Interviewer: The target is a PqqD family protein from the Terrabacteria group, possibly a single domain of it: MSAPFLAAELDGEVVLLDVAKARLIHLDSAARRVWEACEGRTTAEMTATLGGPEQHLAESLRSLADAGVLWEEDGRWRRASLRWVGPR

The starting binder is a nanobody, numbered sequentially along its chain: QVQLVESGGGSVQAGGSLRLSCAASGSISSFNSVGWFRQAPGKEREGVAALLPKSGITYYADSVKGRFTVSLDNAKNTVYLQMNSLKPEDTALYYCAANNRRFIISLQADDYDYWGQGTQVTVSA

Folding the sequences together gives this model.
């Protein structure tokens, strides 16, 4: 299994560290809402929940998948495993 | 067809400052990430600093934190690397690089798709 992301909150946004690839992923508020809502849902279900054009949502999901923080399995989205770390 | 061109390199004594510039043939703010890398003779290319043009988020290698600052001037379509308190170990060929991989900020060269030709920085003791 891939190594988990380490996650921290910064001013309502999320920063993820991809431990395996030594890179950061920054989710602004809009991307965070998509990422938080995606688990176990189809794109259509997410459109109903989040609103807005389905095309824009689909492109956000694809970009998040390219970053490795979610993927589609049998038509439903899955979030990558992560571990929250506190601010210091 | 995107071209990145570095400038501002040169020779300086330890403790000095230089400012590097990276100009793009297209809009530099259209990239998801812009980074600075360096390579000294006989060493691997290493990431120095990165900036996400749309959010302003920056990330620095530990070896340059507090001494180097990356910034964007949208009006001039240019990313800068301000290098202060330069040391001989900063001597390297400095590269500007960019990618279109949304959300990612990285100091890993493999995450960058577009590269400039480099500008030489030499810091004498």
């Amino acid at each position: 299994m891939s190594a988990p992301f380490l996650a921290a909150e910064l001013d309502g946004e999320v920063v993820l560290l991809d431990v395996a690839k030594a890179r950061l992923i920054h989710l602004d508020s809009a991307a965070r809402r998509v990422w938080e809502a995606c688990e176990g849902r189809t794109t259509a279900e997410m459109t109903a929940t989040l609103g807005g054009p389905e095309q824009h949502l689909a492109e956000s999901l694809r970009s998040l998948a390219d970053a490795g923080v979610l993927w589609e399995e049998d038509g439903r989205w899955r979030r990558a495993s992560l571990r929250w770390v506190g601010p210091r | 067809q995107v071209q990145l061109v570095e400038s501002g390199g040169g020779s300086v004594q330890a403790g000095g400052s230089l400012r590097l510039s990276c100009a793009a043939s297209g809009s530099i703010s259209s990239f998801n990430s812009v980074g600075w890398f360096r390579q000294a003779p006989g060493k691997e290319r290493e990431g120095v600093a990165a900036l996400l043009p749309k959010s302003g988020i920056t990330y620095y290698a530990d070896s340059v934190k507090g001494r180097f600052t990356v910034s964007l001037d949208n009006a001039k379509n240019t990313v800068y690397l301000q290098m202060n308190s330069l040391k001989p170990e900063d001597t390297a060929l400095y590269y500007c690089a960019a990618n279109n991989r949304r959300f990612i900020i990285s100091l890993q060269a493999d995450d960058y798709d577009y590269w400039g030709q480099g500008t030489q920085v030499t810091v004498s003791a």

What does the site look like?

Designer: Target strand residues Ala22 to Leu27 lie beside a helical patch that includes Ser63, Leu64, Asp66 and Ala67. The nanobody's CDR3 loop pairs with the strand and reaches the helix, while CDR2 rests on Leu24 and His26. All structures and outcomes here are computed, not measured.

Interviewer: Binder Ile104 packs against target Arg23 and Ala67. What does Ile104Tyr do?

Designer: It ranks far worse than the start, with no reliable pose. A tyrosine ring is probably too large for this space between strand and helix.

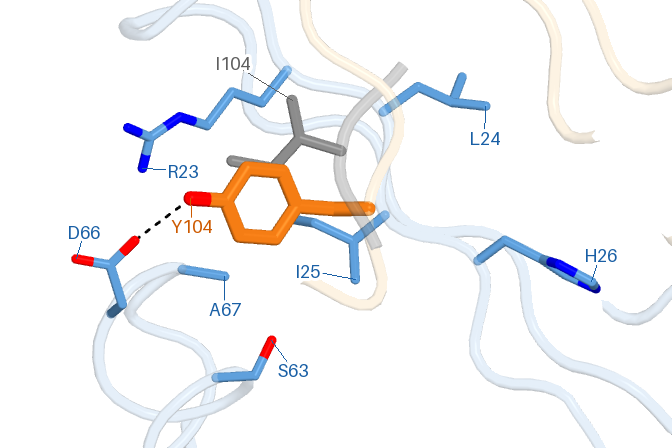
Ile104Tyr near target Arg23 and Ala67, with the old side chain gray, the new one orange and target residues blue. Here and below, any dashes link polar atoms that lie close in one sampled model; the text follows the consensus of the predictions, so the two can differ.

Interviewer: And Ile57Leu, where the binder leans on target His26?

Designer: The ranking holds level. Leucine touches the same histidine, so either branching pattern seems acceptable.

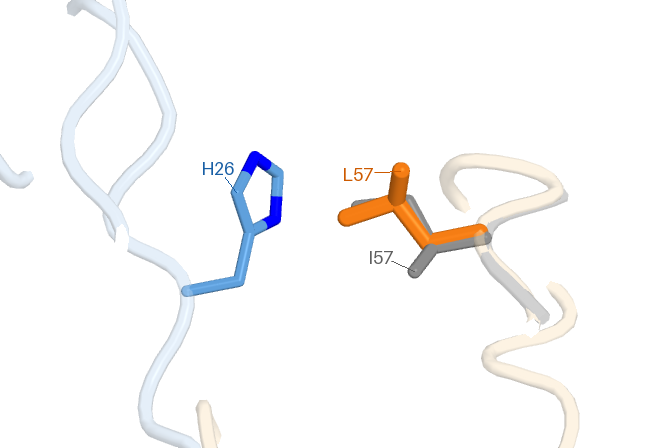
Ile57Leu beside target His26.

Interviewer: Binder Ile105 packs on target Leu24 and shares a backbone hydrogen bond with it, while Asp111 forms a salt bridge to target Arg23. What about Ile105Val/Asp111Thr?

Designer: That ranks lower, and its placement is uncertain. The smaller hydrophobic group, the missing charge or both could be responsible.

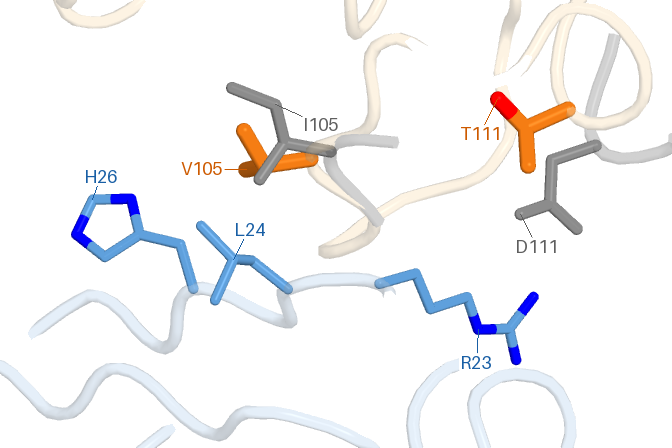
Ile105Val/Asp111Thr with target Arg23, Leu24 and His26.

Interviewer: Gln108 only grazes target Lys21 and Ala22. How does Gln108Asn fare?

Designer: It ranks higher and becomes the incumbent. The shorter amide still just brushes those residues, and binder Phe103 loses contact with target Leu27, so the contacts don't explain the gain.

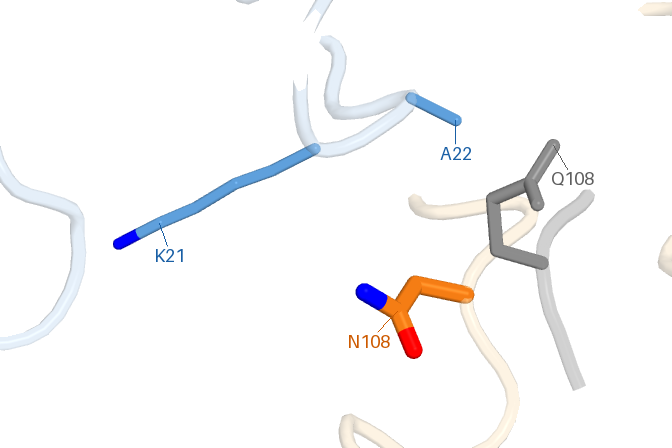
Gln108Asn beside target Lys21 and Ala22.

Interviewer: Tyr59 now covers target Leu17, Ala22, Arg23 and Leu24, and Ile105 still pairs with Leu24. What comes of Tyr59Ile/Ile105Asp?

Designer: A far lower rank, without a dependable pose. Removing a broad ring and putting a charge against leucine could each be costly.

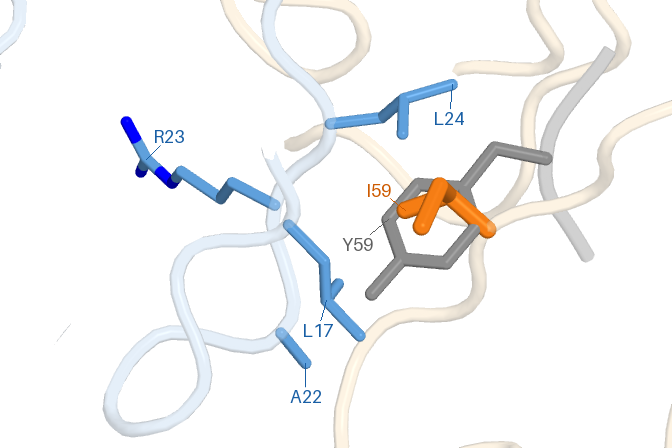
Tyr59Ile with target Leu17, Ala22, Arg23 and Leu24.

Interviewer: Take Ile57Leu/Asn99His. Ile57 touches target His26, and Asn99 has no lasting target contact.

Designer: This variant ranks better and takes over as incumbent. Leu57 keeps the contact, His99 gains none, and binder Arg102 loses a hydrogen bond to target Ser60. Ile57Leu alone was neutral earlier, which hints that His99 helps shape the loop, but it is never tested alone.

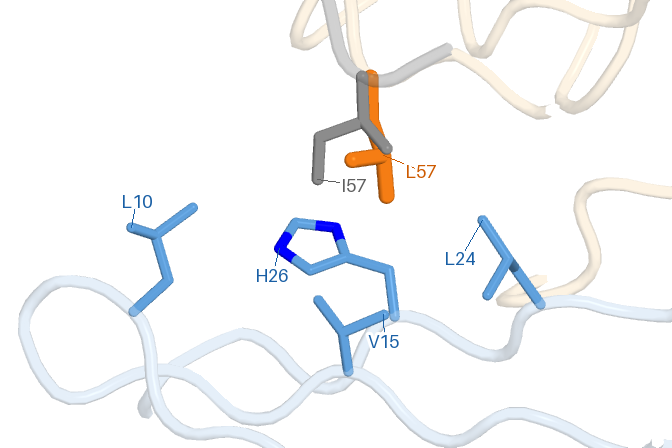
Ile57Leu with target Leu10, Val15, Leu24 and His26.

Interviewer: Phe103 packs on target Ala31, Ser63 and Leu64, and its backbone bonds to His26. Leu107's backbone bonds to target Ala22. What happens with Phe103Leu/Leu107Ile?

Designer: It ranks worse. Those contacts survive, and Ile107 adds packing on Ala22. Binder Arg102 gains a salt bridge to target Asp28, while Arg101 loses one to Asp66. Leucine may fill the ring's space less well, though either change could be at fault.

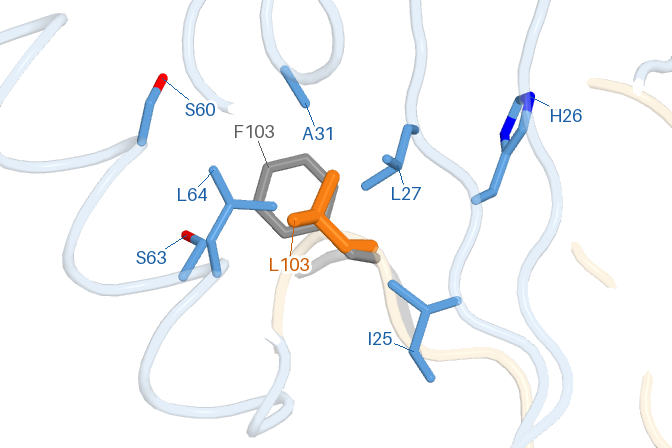
Phe103Leu among target His26, Ala31, Ser63 and Leu64.

Interviewer: In the incumbent, Arg101 sits near target Arg23 and holds Asp66 by a salt bridge and a hydrogen bond to its backbone. Arg102 rests on target Ser63. And Arg101Trp/Arg102Ile?

Designer: The rank falls far lower, and no convincing pose emerges. Two hydrophobic side chains probably suit this polar helix face poorly, and neither can pair with Asp66's charge.

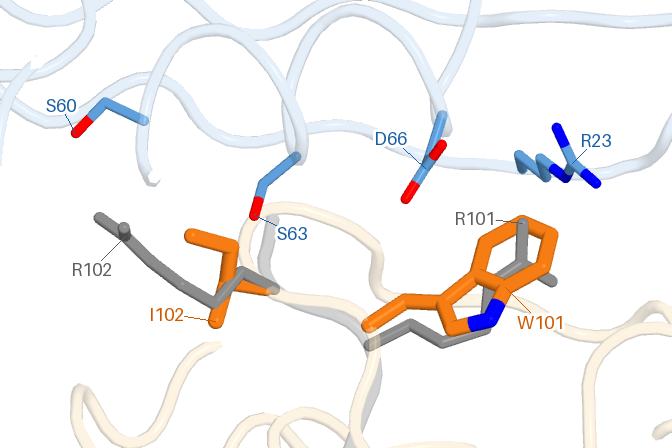
Arg101Trp/Arg102Ile with target Arg23, Ser60, Ser63 and Asp66.

Interviewer: What does Tyr59Pro do to the packing on target Leu17 and Ala22 through Leu24?

Designer: The variant ranks lower. Proline reaches only Leu24, although binder Phe103 regains target Leu27. The tyrosine's broad coverage seems to matter, and proline may also strain the binder's backbone.

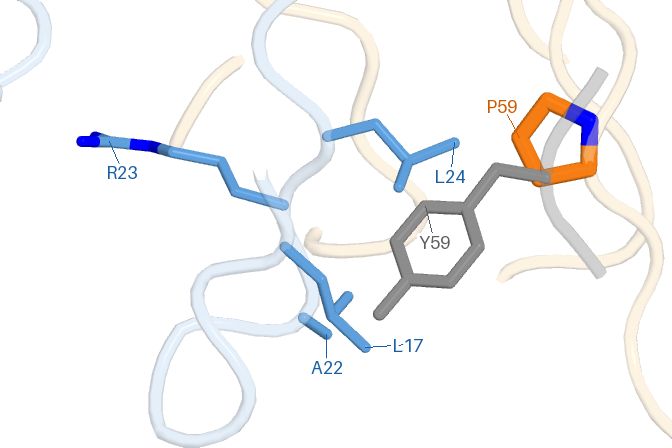
Tyr59Pro with target Leu17, Ala22, Arg23 and Leu24.

Interviewer: Tyr59Trp/Ser106Gly changes that same tyrosine and a serine that skims target Lys21, Ala22 and Arg23. The result?

Designer: It ranks worse. Trp59 finds no stable contact, and Gly106 only brushes target Leu24. Binder Leu52 and Leu57 leave His26 and the Asp66 salt bridge goes, despite new contacts from residues 102, 103 and 105. The larger ring or a looser loop may shift the binder.

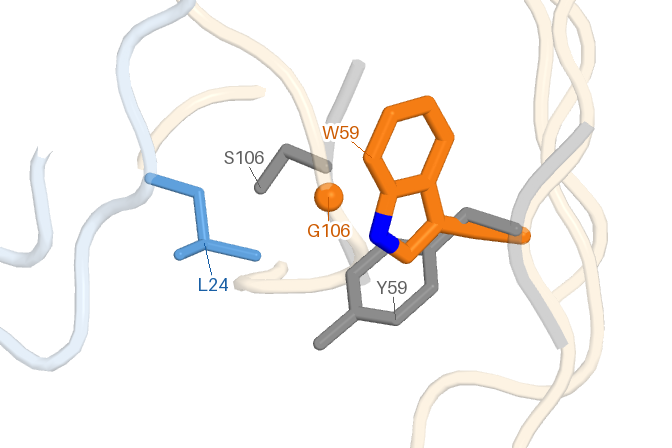
Tyr59Trp/Ser106Gly near target Leu24, with the old binder laid onto the new pose.

Interviewer: Ser55 lightly touches target His26, and Arg101 holds Asp66. How about Ser55Trp/Arg101Asn?

Designer: That pair ranks far worse. Trp55 packs on His26, and Asn101 contacts target Ser63, bonding to its backbone, while binder Arg102 moves from Ser63 to Ser60. Losing the Asp66 salt bridge is a plausible cause, but the tryptophan's bulk could contribute.

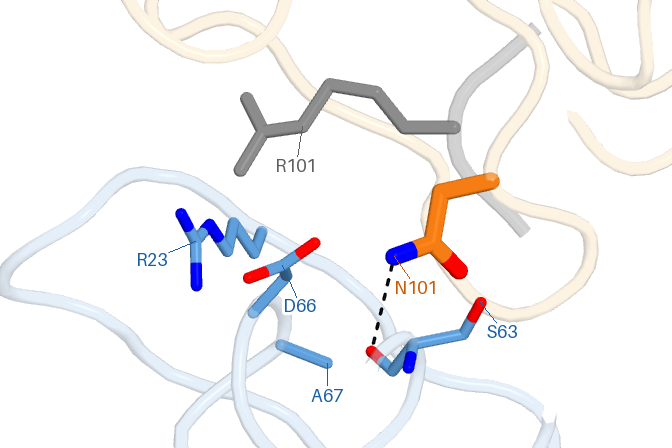
Arg101Asn with target Arg23, Ser63, Asp66 and Ala67.

Interviewer: What about Ser106Arg/Leu107Asn, at the serine skimming target Lys21 to Arg23 and the leucine bonded to Ala22's backbone?

Designer: It ranks much lower, with no trustworthy placement. Arginine may be repelled by Lys21 and Arg23, or asparagine may unsettle the backbone pairing.

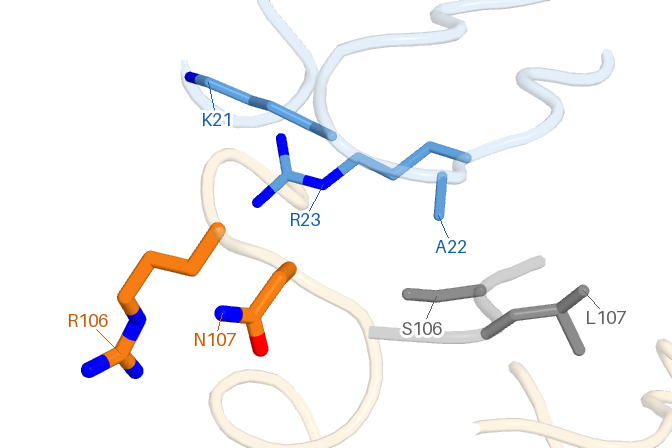
Ser106Arg/Leu107Asn near target Lys21, Ala22 and Arg23, with the variant laid onto the earlier design's pose.

Interviewer: Leu57 packs on target His26, and Asp111 pairs with Arg23. Where does Leu57Val/Asp111Arg land?

Designer: It ranks far worse, and the pose is unresolved. Charge reversal likely turns attraction to Arg23 into repulsion, though valine's shorter reach may also count.

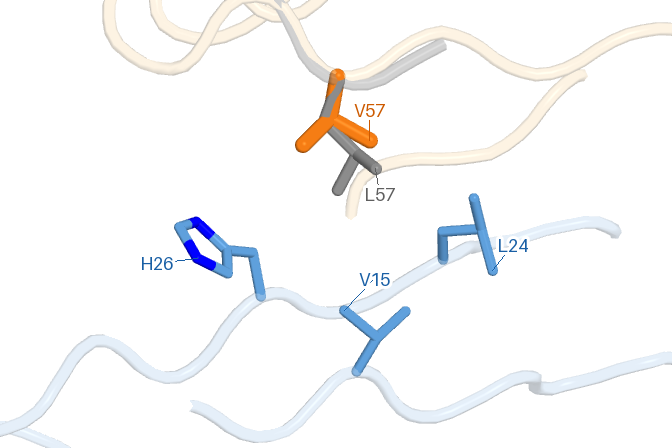
Leu57Val near target Val15, Leu24 and His26, with the variant laid onto the earlier design's pose.

Interviewer: Leu52 also packs on target His26, while Asn100 makes no consistent contact. What does Leu52Gly/Asn100Arg give?

Designer: It ranks higher, making it the new incumbent. Neither new residue steadily touches the target. Binder Ser55 now packs on His26, and Ile105 loses its packing on Leu24. Removing leucine may let CDR2 settle differently, but the two changes can't be separated.

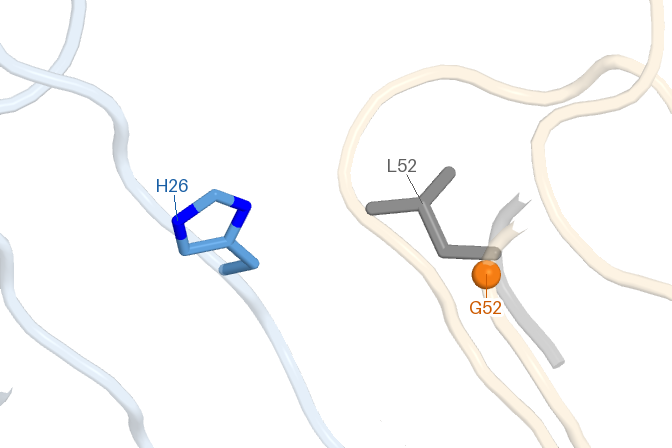
Leu52Gly beside target His26.

Interviewer: Gly56 has no regular target contact. Does Gly56Leu matter?

Designer: The variant ranks about the same and is not kept. Leucine stays clear of the target too, which probably explains the tolerance.

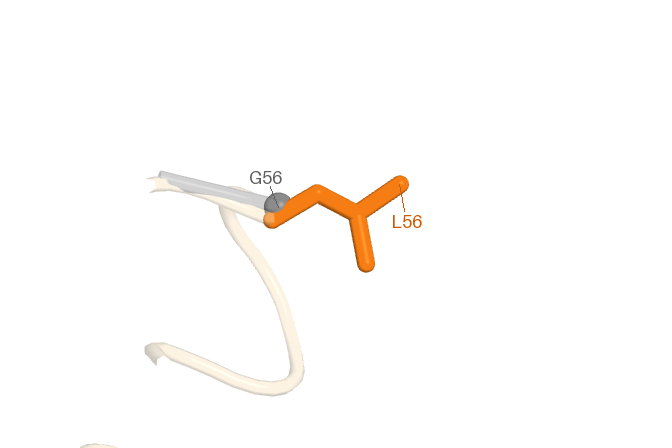
Gly56Leu, with no target residue close enough to draw.

Interviewer: And Ala109Pro/Asp110Arg, at two CDR3 positions off the interface?

Designer: The rank is essentially unchanged, so the incumbent stays. Neither engages the target, though binder Ser106 gains a hydrogen bond to target Ala22's backbone. Charge reversal seems tolerable here, presumably because Asp110 has no target partner.

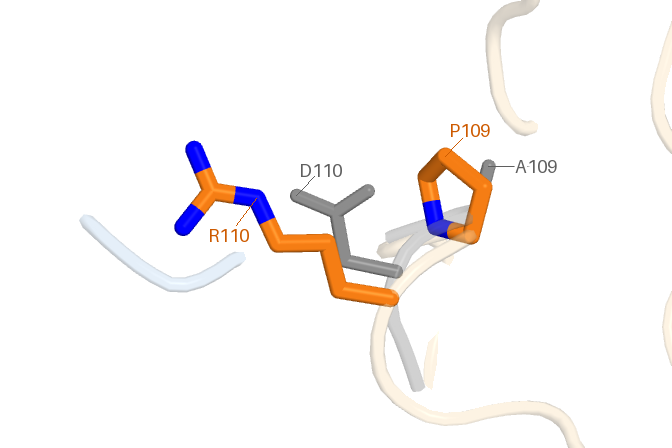
Ala109Pro/Asp110Arg, with no target residue within drawing range.

Interviewer: What about Ala109Pro alone, replacing that noncontacting alanine?

Designer: It ranks level with the incumbent and is set aside. Proline makes no contact, and the loop apparently accommodates its rigidity.

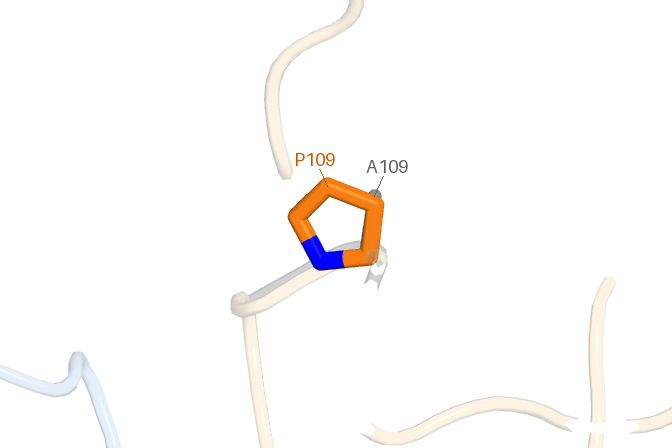
Ala109Pro, with no target residue near enough to show.

Interviewer: Phe103 currently packs on target Leu27, Ala31, Ser63 and Leu64, with its backbone bonded to His26. What does Phe103Gly do?

Designer: It ranks lower. The backbone bond remains, but all that packing disappears. Binder Arg101 again loses target Asp66 as Arg102 picks up Asp28. The ring probably both fills the pocket and positions the neighboring arginines.

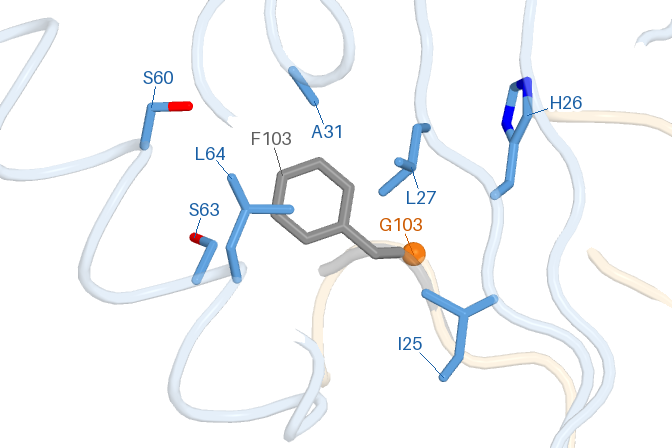
Phe103Gly with target His26, Leu27, Ala31, Ser63 and Leu64.

Interviewer: Which design comes out best overall?

Designer: The one carrying Leu52Gly/Ile57Leu/Asn99His/Asn100Arg/Gln108Asn. It ranks far better than the start, with a confidently predicted interface in which Asn108 now bonds to target Lys21's backbone. Its sequence is: QVQLVESGGGSVQAGGSLRLSCAASGSISSFNSVGWFRQAPGKEREGVAALGPKSGLTYYADSVKGRFTVSLDNAKNTVYLQMNSLKPEDTALYYCAAHRRRFIISLNADDYDYWGQGTQVTVSA

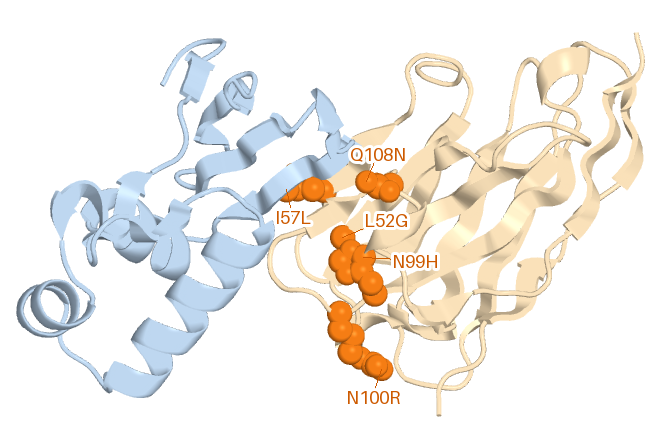
The final complex, with the target pale blue, the binder pale orange and side chains that differ from the start as orange spheres.

Interviewer: So what does this target want from a binder?

Designer: The predictions favor a CDR3 whose backbone at 103, 105 and 107 pairs with target His26, Leu24 and Ala22. They favor phenylalanine at 103 between strand and helix, a compact hydrophobic residue at 104 against Ala67, and tyrosine at 59 across Leu17 and Leu24. Leucine or isoleucine suits 57, against His26. Arg101 and Asp111 complement target Asp66 and Arg23, although neither is changed in isolation.

They disfavor a bulky ring at 104, stripping the ring from 103 and replacing Tyr59. Paired changes also caution against losing either salt bridge, or placing an acid at 105 or arginine at 106. The predicted gains come with changes around this core, while positions 56, 109 and 110 tolerate the substitutions tried.